A nanobody against a TetR family transcriptional regulator

The surface that the nanobody covers on this TetR family transcriptional regulator is built mostly from helices. Small alanine and threonine side chains lie among acidic residues, with a few arginines and a tryptophan between them.

Target sequence: MSQEARKLPYGDGRDALLAAVLDVVAEKGLRGATYRSVATRAGVNHALVTHHFGSMEGLLAATMEWSVQRSIEETGLSGIADFDGNFADTLIATVSAEPELQLFQFEMILESRRNPRIREMVERLYANYVSTVEEALARRGLDTRNEASLAIFAALDGLMLQFLTISDPDRIRAAVIQVGRLISALEATNGTAHNPPACDDSLGYDHGRTAQRDDRGP

Starting nanobody sequence: QVQLVESGGGSVQAGGSLRLSCVASGDNLNFKAMGWFRQAPGKEREGVAALITRNGATYYADSVKGRFTVSLDNAKNTVYLQMNSLKPEDTALYYCAASYFRFFKPLAPEKYSYWGQGTQVTVSA

Backbone model:
């Protein structure tokens, strides 16, 4: 029975290879992802890379596709239009749970500058993020252009990059909440403006105190 | 290559306690999520409790929150489920599961690729 430990395990090794790619790339960059390093991390025979994916490039592509789908599902990105503090907490908790996943995506986006096959796949898969935002906004009745949805996604994506690298979690949480306020401002501009806004009225007290009443009737 | 073996099931009266164990063995035990699932006769498998190994975060089904505790002993490659204040509704076959991936919602059975054989828990009224 211990001889069976040499064989491919339940789950055929595919998931182990995907997880190993995330770990190796997060630690060593794309240059560190070789047949040997990934297979060693996964605890499987390196022939499995060719068997399941055809090549290292095939493995990287499959990992990218899987990772984007996971990010959309796990973050609940489709719920951004119903934004409250819960969305910000969910996003941060998801990225904190598996930072290697987001770090891998950043490495692949940069690699797309030099590899046209990777570029085509990354473009298609990142369009899924933007489409998810666009559909979420549409469910709130917001008729946003693709560019607005791209801008919102890019803000979130950039905030997650800062979260993983240089920023305090509380500041990032607050910034994600500000994205929600910008979405609310879009809603207000899109459907309810019928007069220019009253100026920001700082009249909290009487500036010139004469017999004049400050009557601010409607 | 990876094997999960549950133990600790049995019969107990309502209000009693049981502790389940799941021992992992094999070549790569760098799981990032581990959990307990259960399946009662005629019902679908449902998540009970799960743990993210890196930061120790735990997740519980509403029906067991406050009564069950999941924990991990890395030195023994063993995940535990402490079940207190057991009810007849807790009667089920309990499975251990593991993933090389972490999940925000780690109680979804479809997220796990590695499963044990299960251990029966029976709670008498």
């Amino acid at each position: 029975m211990s001889q069976e430990a040499r064989k491919l395990p339940y789950g055929d090794g595919r998931d182990a290879l995907l997880a190993a790619v995330l770990d190796v790339v997060a630690e060593k960059g794309l240059r560190g992802a070789t047949y040997r390093s990934v297979a060693t991390r996964a605890g499987v025979n390196h022939a499995l890379v060719t068997h399941h994916f055809g090549s290292m490039e095939g493995l990287l592509a499959a990992t990218m596709e899987w990772s984007v789908q996971r990010s959309i599902e796990e973050t609940g990105l489709s719920g951004i239009a119903d934004f409250d503090g819960n969305f910000a907490d969910t996003l941060i908790a998801t990225v904190s749970a598996e930072p290697e996943l987001q770090l891998f995506q950043f490495e692949m986006i940069l690699e797309s500058r030099r590899n046209p096959r990777i570029r085509e796949m990354v473009e298609r898969l990142y369009a899924n993020y933007v489409s998810t935002v666009e559909e979420a906004l549409a469910r709130r009745g917001l008729d946003t252009r693709n560019e607005a949805s791209l801008a919102i996604f890019a803000a979130l994506d950039g905030l997650m990059l800062q979260f993983l690298t240089i920023s305090d979690p509380d500041r990032i949480r607050a910034a994600v909440i500000q994205v929600g306020r910008l979405i609310s401002a879009l809603e207000a501009t899109n459907g309810t403006a019928h007069n220019p806004p009253a100026c920001d009225d700082s009249l909290g007290y009487d500036h010139g105190r004469t017999a004049q009443r400050d009557d601010r009737g409607p | 290559q990876v094997q999960l073996v549950e133990s600790g099931g049995g019969s107990v009266q309502a209000g009693g306690s049981l502790r389940l164990s799941c021992v992992a063995s094999g070549d790569n035990l760098n799981f990032k999520a581990m959990g307990w699932f259960r399946q009662a006769p005629g019902k679908e498998r449902e998540g009970v409790a799960a743990l993210i190994t890196r930061n120790g975060a735990t997740y519980y089904a509403d029906s067991v929150k406050g009564r069950f505790t999941v924990s991990l002993d890395n030195a023994k490659n063993t995940v535990y489920l402490q079940m207190n204040s057991l009810k007849p509704e807790d009667t089920a076959l309990y499975y251990c599961a593991a993933s090389y991936f972490r999940f925000f919602k780690p109680l979804a059975p479809e997220k796990y690729s590695y499963w044990g054989q299960g251990t029966q828990v029976t709670v008498s009224a």

Residues are numbered sequentially along each chain, not by an antibody scheme. All structures and binding outcomes here are predictions, with no affinity measurement behind them.

At the start, the binder's CDR3 stretches from target Ala16 and Ala19, past Trp66 and Arg70, to Thr90, Ala93 and Thr94. Its CDR1 reaches target Asp23, Arg41 and Ala42. Each design mutates the reference, the best binder so far, and is compared with it. The starting nanobody is the first reference.

1. F104T+S113T, both in CDR3, leaves predicted binding about the same. Binder Phe104 rests on target Thr90, Ala93 and Thr94. The smaller threonine keeps only Thr94 but adds hydrogen bonds to target Glu74, so polar contacts may make up for lost packing. Binder Thr113 retains the serine's hydrogen bond to target Asp15. The reference stays.

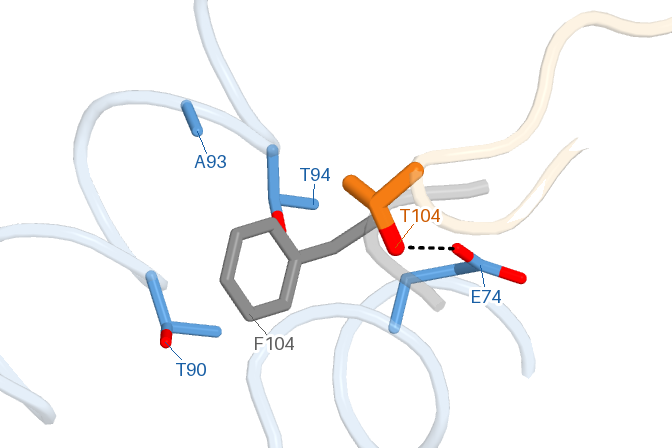
F104T near target Glu74, Thr90, Ala93 and Thr94, with the old side chain gray, the new one orange and the target's residues blue. These views use one predicted model apiece and draw its polar contacts as dashes; the text follows the consensus of the predictions, so the two can differ.

2. With R102G in CDR3, the modelled interaction gets much stronger. Binder Arg102 lies against target Ala97 and Glu98 and forms a salt bridge with Glu100. Glycine gives up these contacts but keeps the backbone hydrogen bonds to target Arg70 and Glu98. The pose shifts, and binder Lys32, already paired with target Asp23, gains salt bridges to Glu98 and Glu100. Removing the long, positive side chain probably lets the loop settle and opens the acidic patch to the lysine. This design becomes the reference.

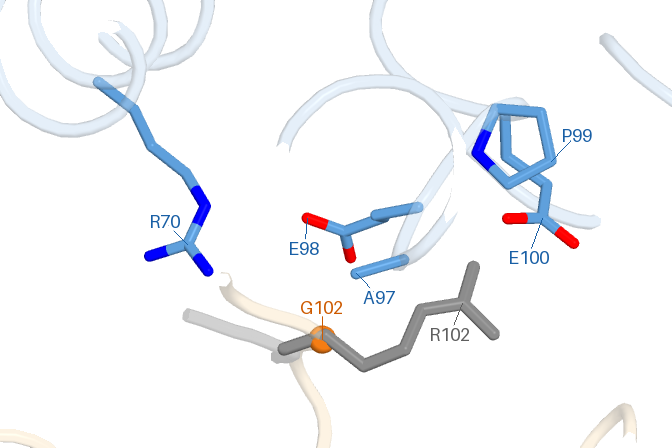
R102G with target Arg70, Ala97, Glu98, Pro99 and Glu100.

3. A57S in CDR2 has no appreciable predicted effect. Neither alanine nor serine makes a lasting contact with the target, so although the pose moves, the added hydroxyl has no evident partner there. The mutation is not kept.

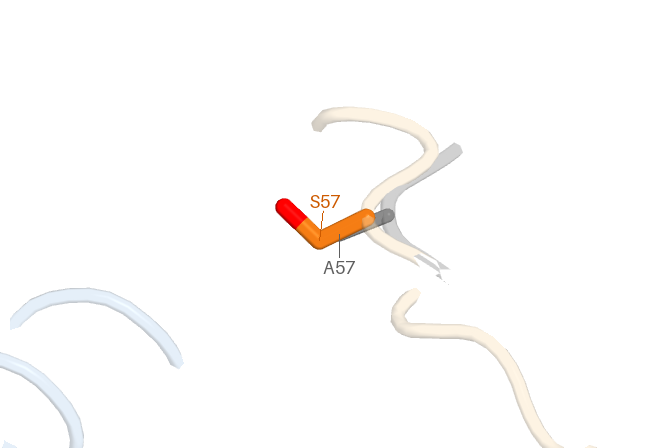
A57S, with no target residue close enough to be drawn.

4. N28V+F104R is predicted to bind worse. In CDR1, binder Asn28 touches target Ala42 and hydrogen-bonds to its backbone. Valine has no polar side-chain group and contacts Gly43 instead. Binder Arg104 keeps the phenylalanine's packing partners and adds hydrogen bonds to target Thr94 and the Glu74 backbone. In the shifted pose, binder Arg54 trades its salt bridge with target Glu100 for bonds to the Ser96 and Ala97 backbone. New hydrogen bonds thus do not guarantee a gain, though the cost cannot be assigned to either mutation. Both are dropped.

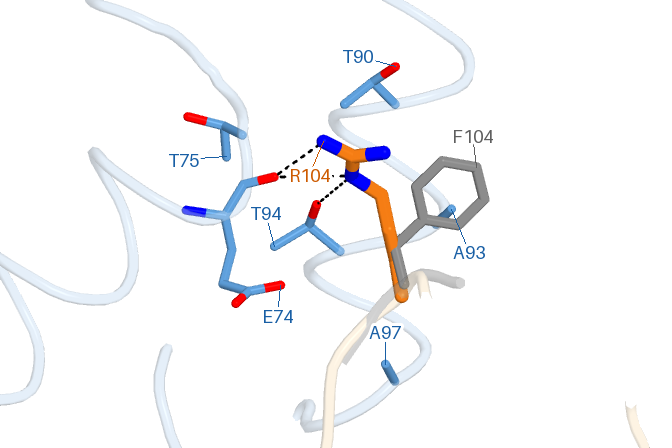
F104R with target Glu74, Thr90, Ala93 and Thr94.

5. For Y100D+K111R, both in CDR3, the predicted effect is strongly negative. In the reference, binder Tyr100 covers target Ala16 and Ala19, and binder Lys111 pairs with target Glu74. The variant yields no reliable pose, so its contacts are unknown. Arginine preserves the positive charge, whereas aspartate replaces a ring with a negative charge near target Asp15. That makes aspartate the likelier cause, although the two are not tested separately. The reference is unchanged.

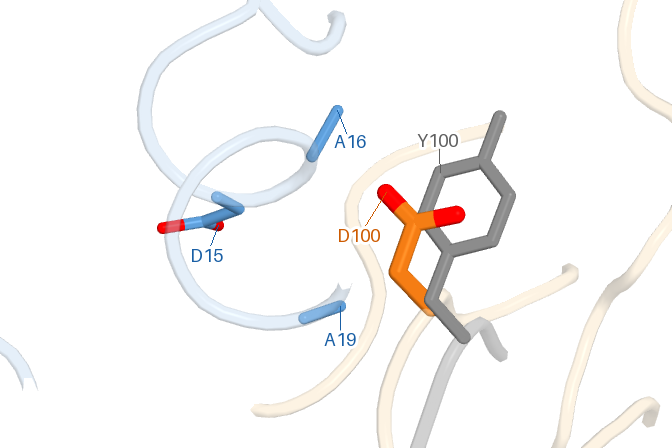
Y100D with target Asp15, Ala16 and Ala19.

6. N30Y+R54T is predicted to improve binding. In CDR1, binder Asn30 only grazes target Arg41, while tyrosine packs against it, as a flat ring can against an arginine. In CDR2, binder Arg54 contacts target Pro99 and pairs with Glu100. Threonine loses the salt bridge but keeps Pro99, rests on Ala97 and hydrogen-bonds to the Ala97 backbone. Neighbouring binder Asn55 gains a bond to the backbone of target Ser96. A closer fit in either loop could explain the gain, and both mutations pass into the new reference.

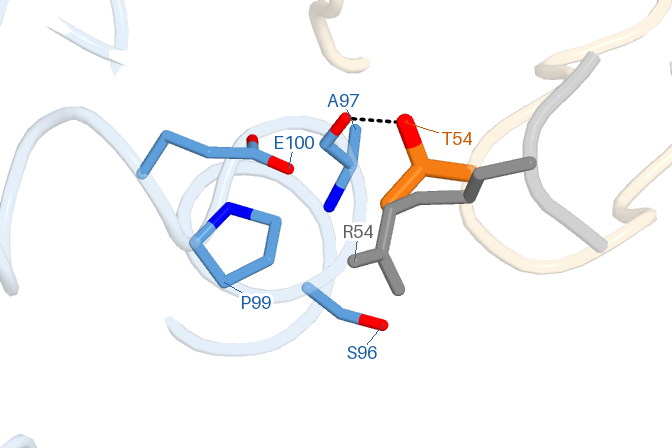
R54T with target Ser96, Ala97, Pro99 and Glu100.

7. The modelled interaction gets weaker with Y100L+F101I in CDR3. Binder Leu100 still covers target Ala16 and Ala19. Binder Phe101, however, spans target Asp15, Ala19, Trp66, Arg70 and Glu98, and isoleucine reaches only Trp66 and Arg70. The pose changes too, with binder Asn28 losing its hold on target Ala42 and binder Leu29 touching it instead. The contacts suggest that a branched side chain cannot fill the ring's place at 101, though Leu100 may contribute. Neither mutation is retained.

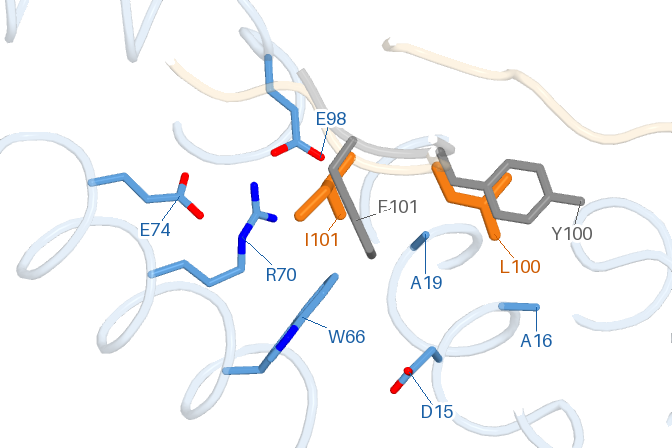
Y100L+F101I with target Asp15, Ala16, Ala19, Trp66, Arg70 and Glu98.

8. D27N in CDR1 is predicted to bind about as well as the reference. Both side chains lie against target Gly43, and asparagine adds a hydrogen bond to its backbone. Such a bond may do little more than replace one made with water. Aspartate stays.

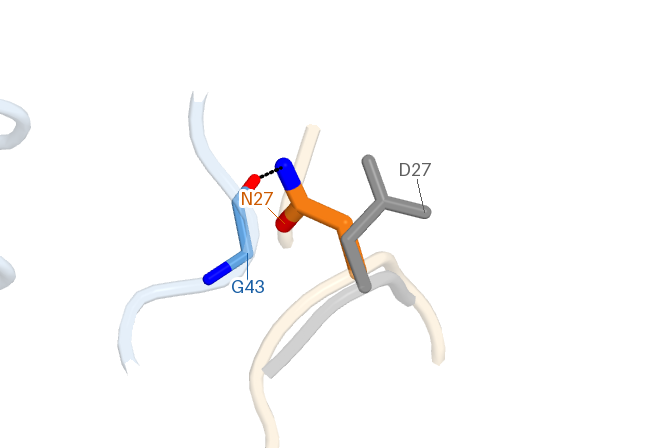
D27N beside target Gly43.

9. F104Y+Y114M, both in CDR3, makes little difference to predicted binding. Binder Tyr104 sits on target Thr90, Ala93 and Thr94 just as phenylalanine does. At binder position 114, methionine exchanges the tyrosine's hydrogen bond to the backbone of target Asp12 for nonpolar contact with Leu8. Binder Thr54 also stops packing on target Ala97. The exchanges appear to balance, and the reference stands.

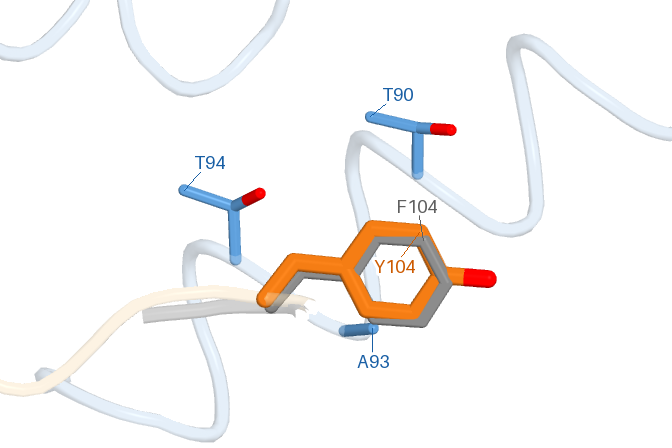
F104Y with target Thr90, Ala93 and Thr94.

10. Y30T+F101P is predicted to impair binding severely. Binder Thr30 only brushes target Asp23 and Arg41, where tyrosine packs on the arginine. Binder Pro101 keeps target Trp66 and Arg70 but loses Asp15, Ala19 and Glu98. Next door, binder Gly102 loses its backbone bond to target Glu98, perhaps because proline constrains the loop, and binder Thr54 loses its packing on target Ala97. With two aromatic rings removed at once, their shares of the loss are unknown. The design is set aside.

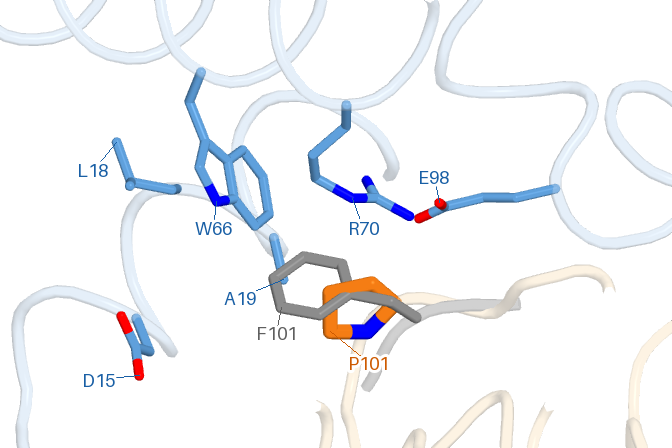
F101P with target Asp15, Leu18, Ala19, Trp66, Arg70 and Glu98.

11. With S113N in CDR3, the modelled interaction is essentially unchanged. Asparagine preserves the hydrogen bond to target Asp15 and adds contact with Tyr10, while binder Thr54 loses its packing on target Ala97 and Pro99. Serine, threonine and asparagine all bond to Asp15 from this position, which suggests that any small donor can serve. Serine is retained.

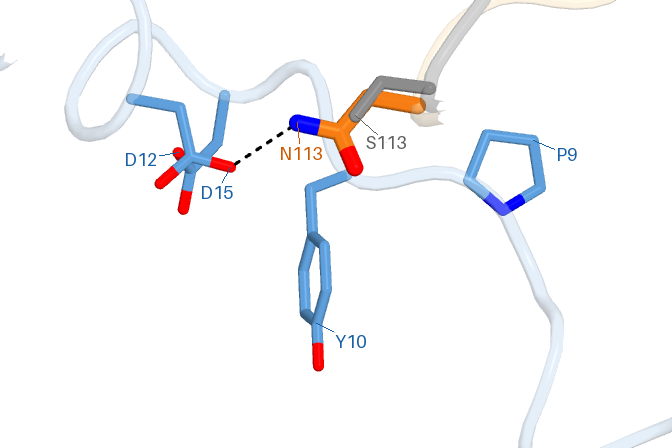
S113N with target Pro9, Tyr10, Asp12 and Asp15.

12. The predicted effect of N55Y in CDR2 is negative. Binder Asn55 hydrogen-bonds to target Ser96, including its backbone, whereas tyrosine merely leans on that residue. Binder Thr54 loses its packing on target Ala97 and binder Gly102 its bond to target Glu98, although binder Lys32 gains packing on target Glu100. Because this mutation is made alone, it gives direct reason to infer that the compact amide suits this site better than a large ring. The reference keeps Asn55.

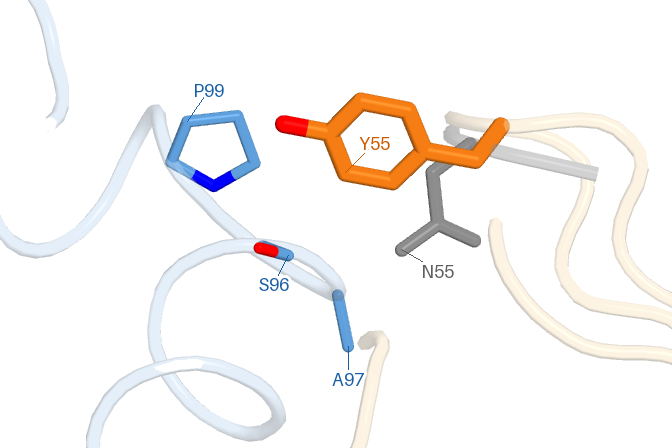
N55Y with target Ser96, Ala97 and Pro99.

13. I52Y+F104R weakens the modelled interaction. In CDR2, binder Tyr52 contacts target Ala97 as isoleucine does, but nearby binder Thr54 loses its hydrogen bond and its packing at target Ala97 and Pro99, possibly crowded out by the ring. Binder Arg104 bonds to target Glu74 and keeps Thr90 and Ala93, but not Thr94. Both designs containing Arg104 fare worse, yet each carries a second mutation, so the case against arginine is only suggestive. Neither change goes forward.

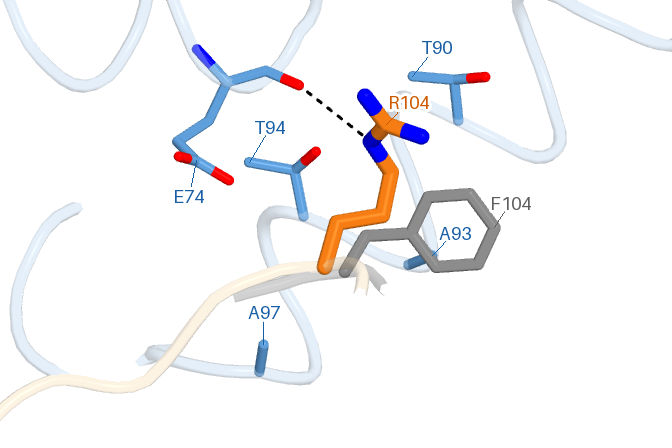
F104R with target Glu74, Thr90, Ala93, Thr94 and Ala97.

14. Y100E+F103D, both in CDR3, is predicted to bind far worse. No dependable pose emerges. In the reference, binder Tyr100 lies on target Ala16 and Ala19, while binder Phe103 makes only glancing contact with target Arg70, Glu74 and Ala97. The mutations bring two negative charges towards a surface bearing Asp15, Glu74 and Glu98. Repulsion and lost nonpolar packing are plausible causes, consistent with design 5. The reference remains.

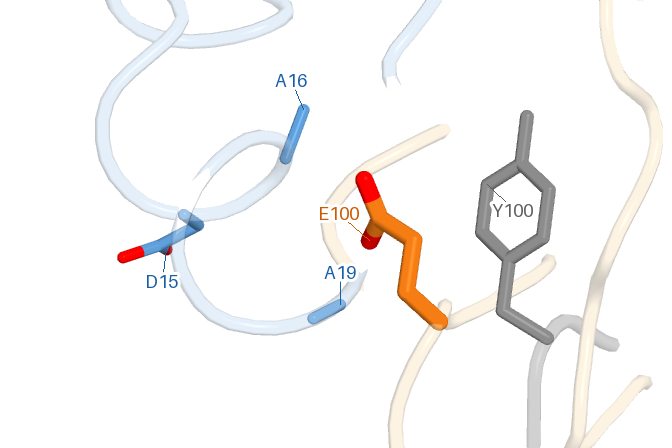
Y100E with target Asp15, Ala16 and Ala19.

15. G102R restores the original CDR3 residue, and the modelled interaction gets much weaker. Arginine regains its salt bridge with target Glu100, but of the two backbone bonds only that to Arg70 survives. As the pose shifts, binder Phe103 settles on target Arg70, while binder Lys32 loses its bridge to target Glu98. Binder Asp27 and Ile52 also leave target Gly43 and Ala97, respectively. This mirrors design 2 and supports the inference that the arginine disturbs more than its salt bridge repays. Glycine stays.

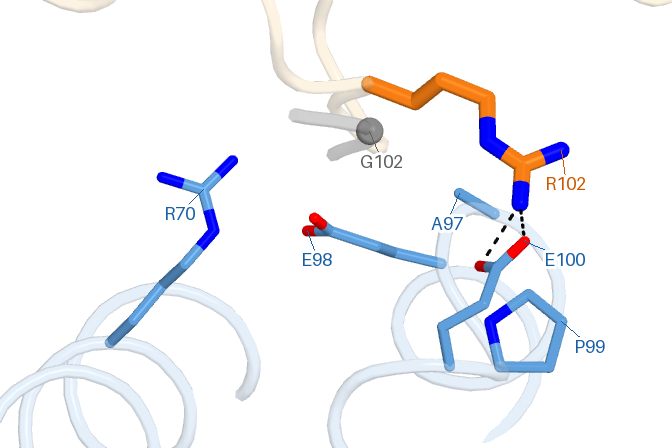
G102R with target Arg70, Ala97, Glu98, Pro99 and Glu100.

16. N28W+N55S has a large negative effect on predicted binding. The two binder asparagines, in CDR1 and CDR2, hydrogen-bond to target Ala42 and Ser96, respectively. Tryptophan may be too bulky for the first site and serine too short for the second, but the variant has no trustworthy pose with which to check either idea. Both asparagines are kept.

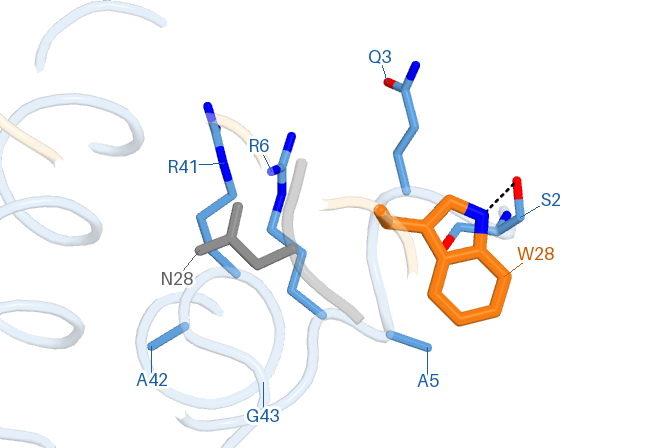
N28W with target Ala5, Arg6, Arg41, Ala42 and Gly43.

17. K32I in CDR1 is predicted to impair binding greatly. Binder Lys32 forms salt bridges with target Asp23, Glu98 and Glu100, and with isoleucine no convincing pose is found. A shorter, uncharged side chain can neither reach across nor compensate this acidic cluster, which probably explains why a single mutation costs so much. The reference is retained.

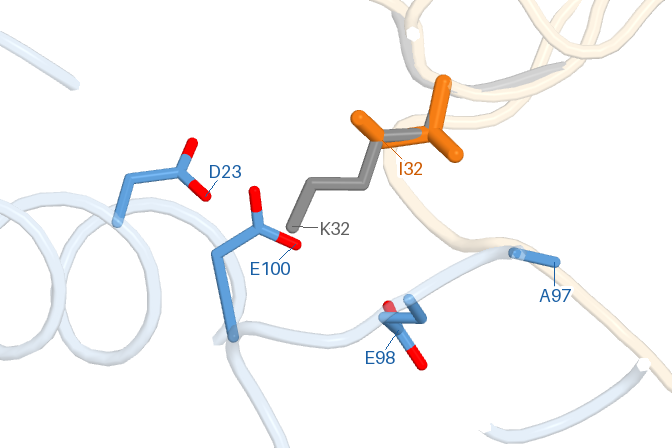
K32I, laid onto the earlier design's pose, with target Asp23, Ala97, Glu98 and Glu100.

The best binder overall is design 6, which carries N30Y+R54T+R102G. It is predicted to bind far better than the starting nanobody, and its interface is modelled with confidence.

Final sequence: QVQLVESGGGSVQAGGSLRLSCVASGDNLYFKAMGWFRQAPGKEREGVAALITTNGATYYADSVKGRFTVSLDNAKNTVYLQMNSLKPEDTALYYCAASYFGFFKPLAPEKYSYWGQGTQVTVSA

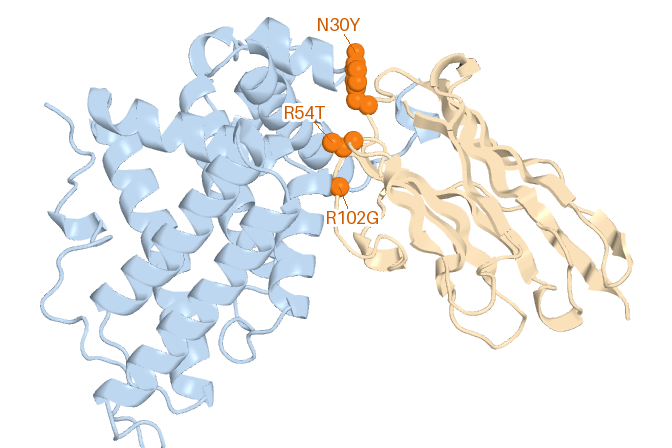
The whole final complex, with the target pale blue, the binder pale orange and the side chains that differ from the start as orange spheres.

The predictions favor a binder that meets the target's Asp23, Glu98 and Glu100 with a lysine at position 32, and that has glycine at 102, bonding through its backbone to target Arg70 and Glu98. Single mutations support both choices, as well as asparagine at 55 against target Ser96.

Paired mutations point, less directly, to aromatic rings at binder position 100, over target Ala16 and Ala19, and at 101, against target Trp66 and Arg70. They also favor Asn28 at the target's Ala42 backbone, and the combination of Tyr30 on target Arg41 with Thr54 on target Ala97 and Pro99. Binder positions 27, 57, 113 and 114 tolerate the changes tried, and 104 accepts threonine or tyrosine.

The predictions argue against arginine at binder position 102, loss of the positive charge at 32 and a bulky ring at 55. With less certainty, they discourage acidic residues at 100, isoleucine or proline at 101, and arginine at 104.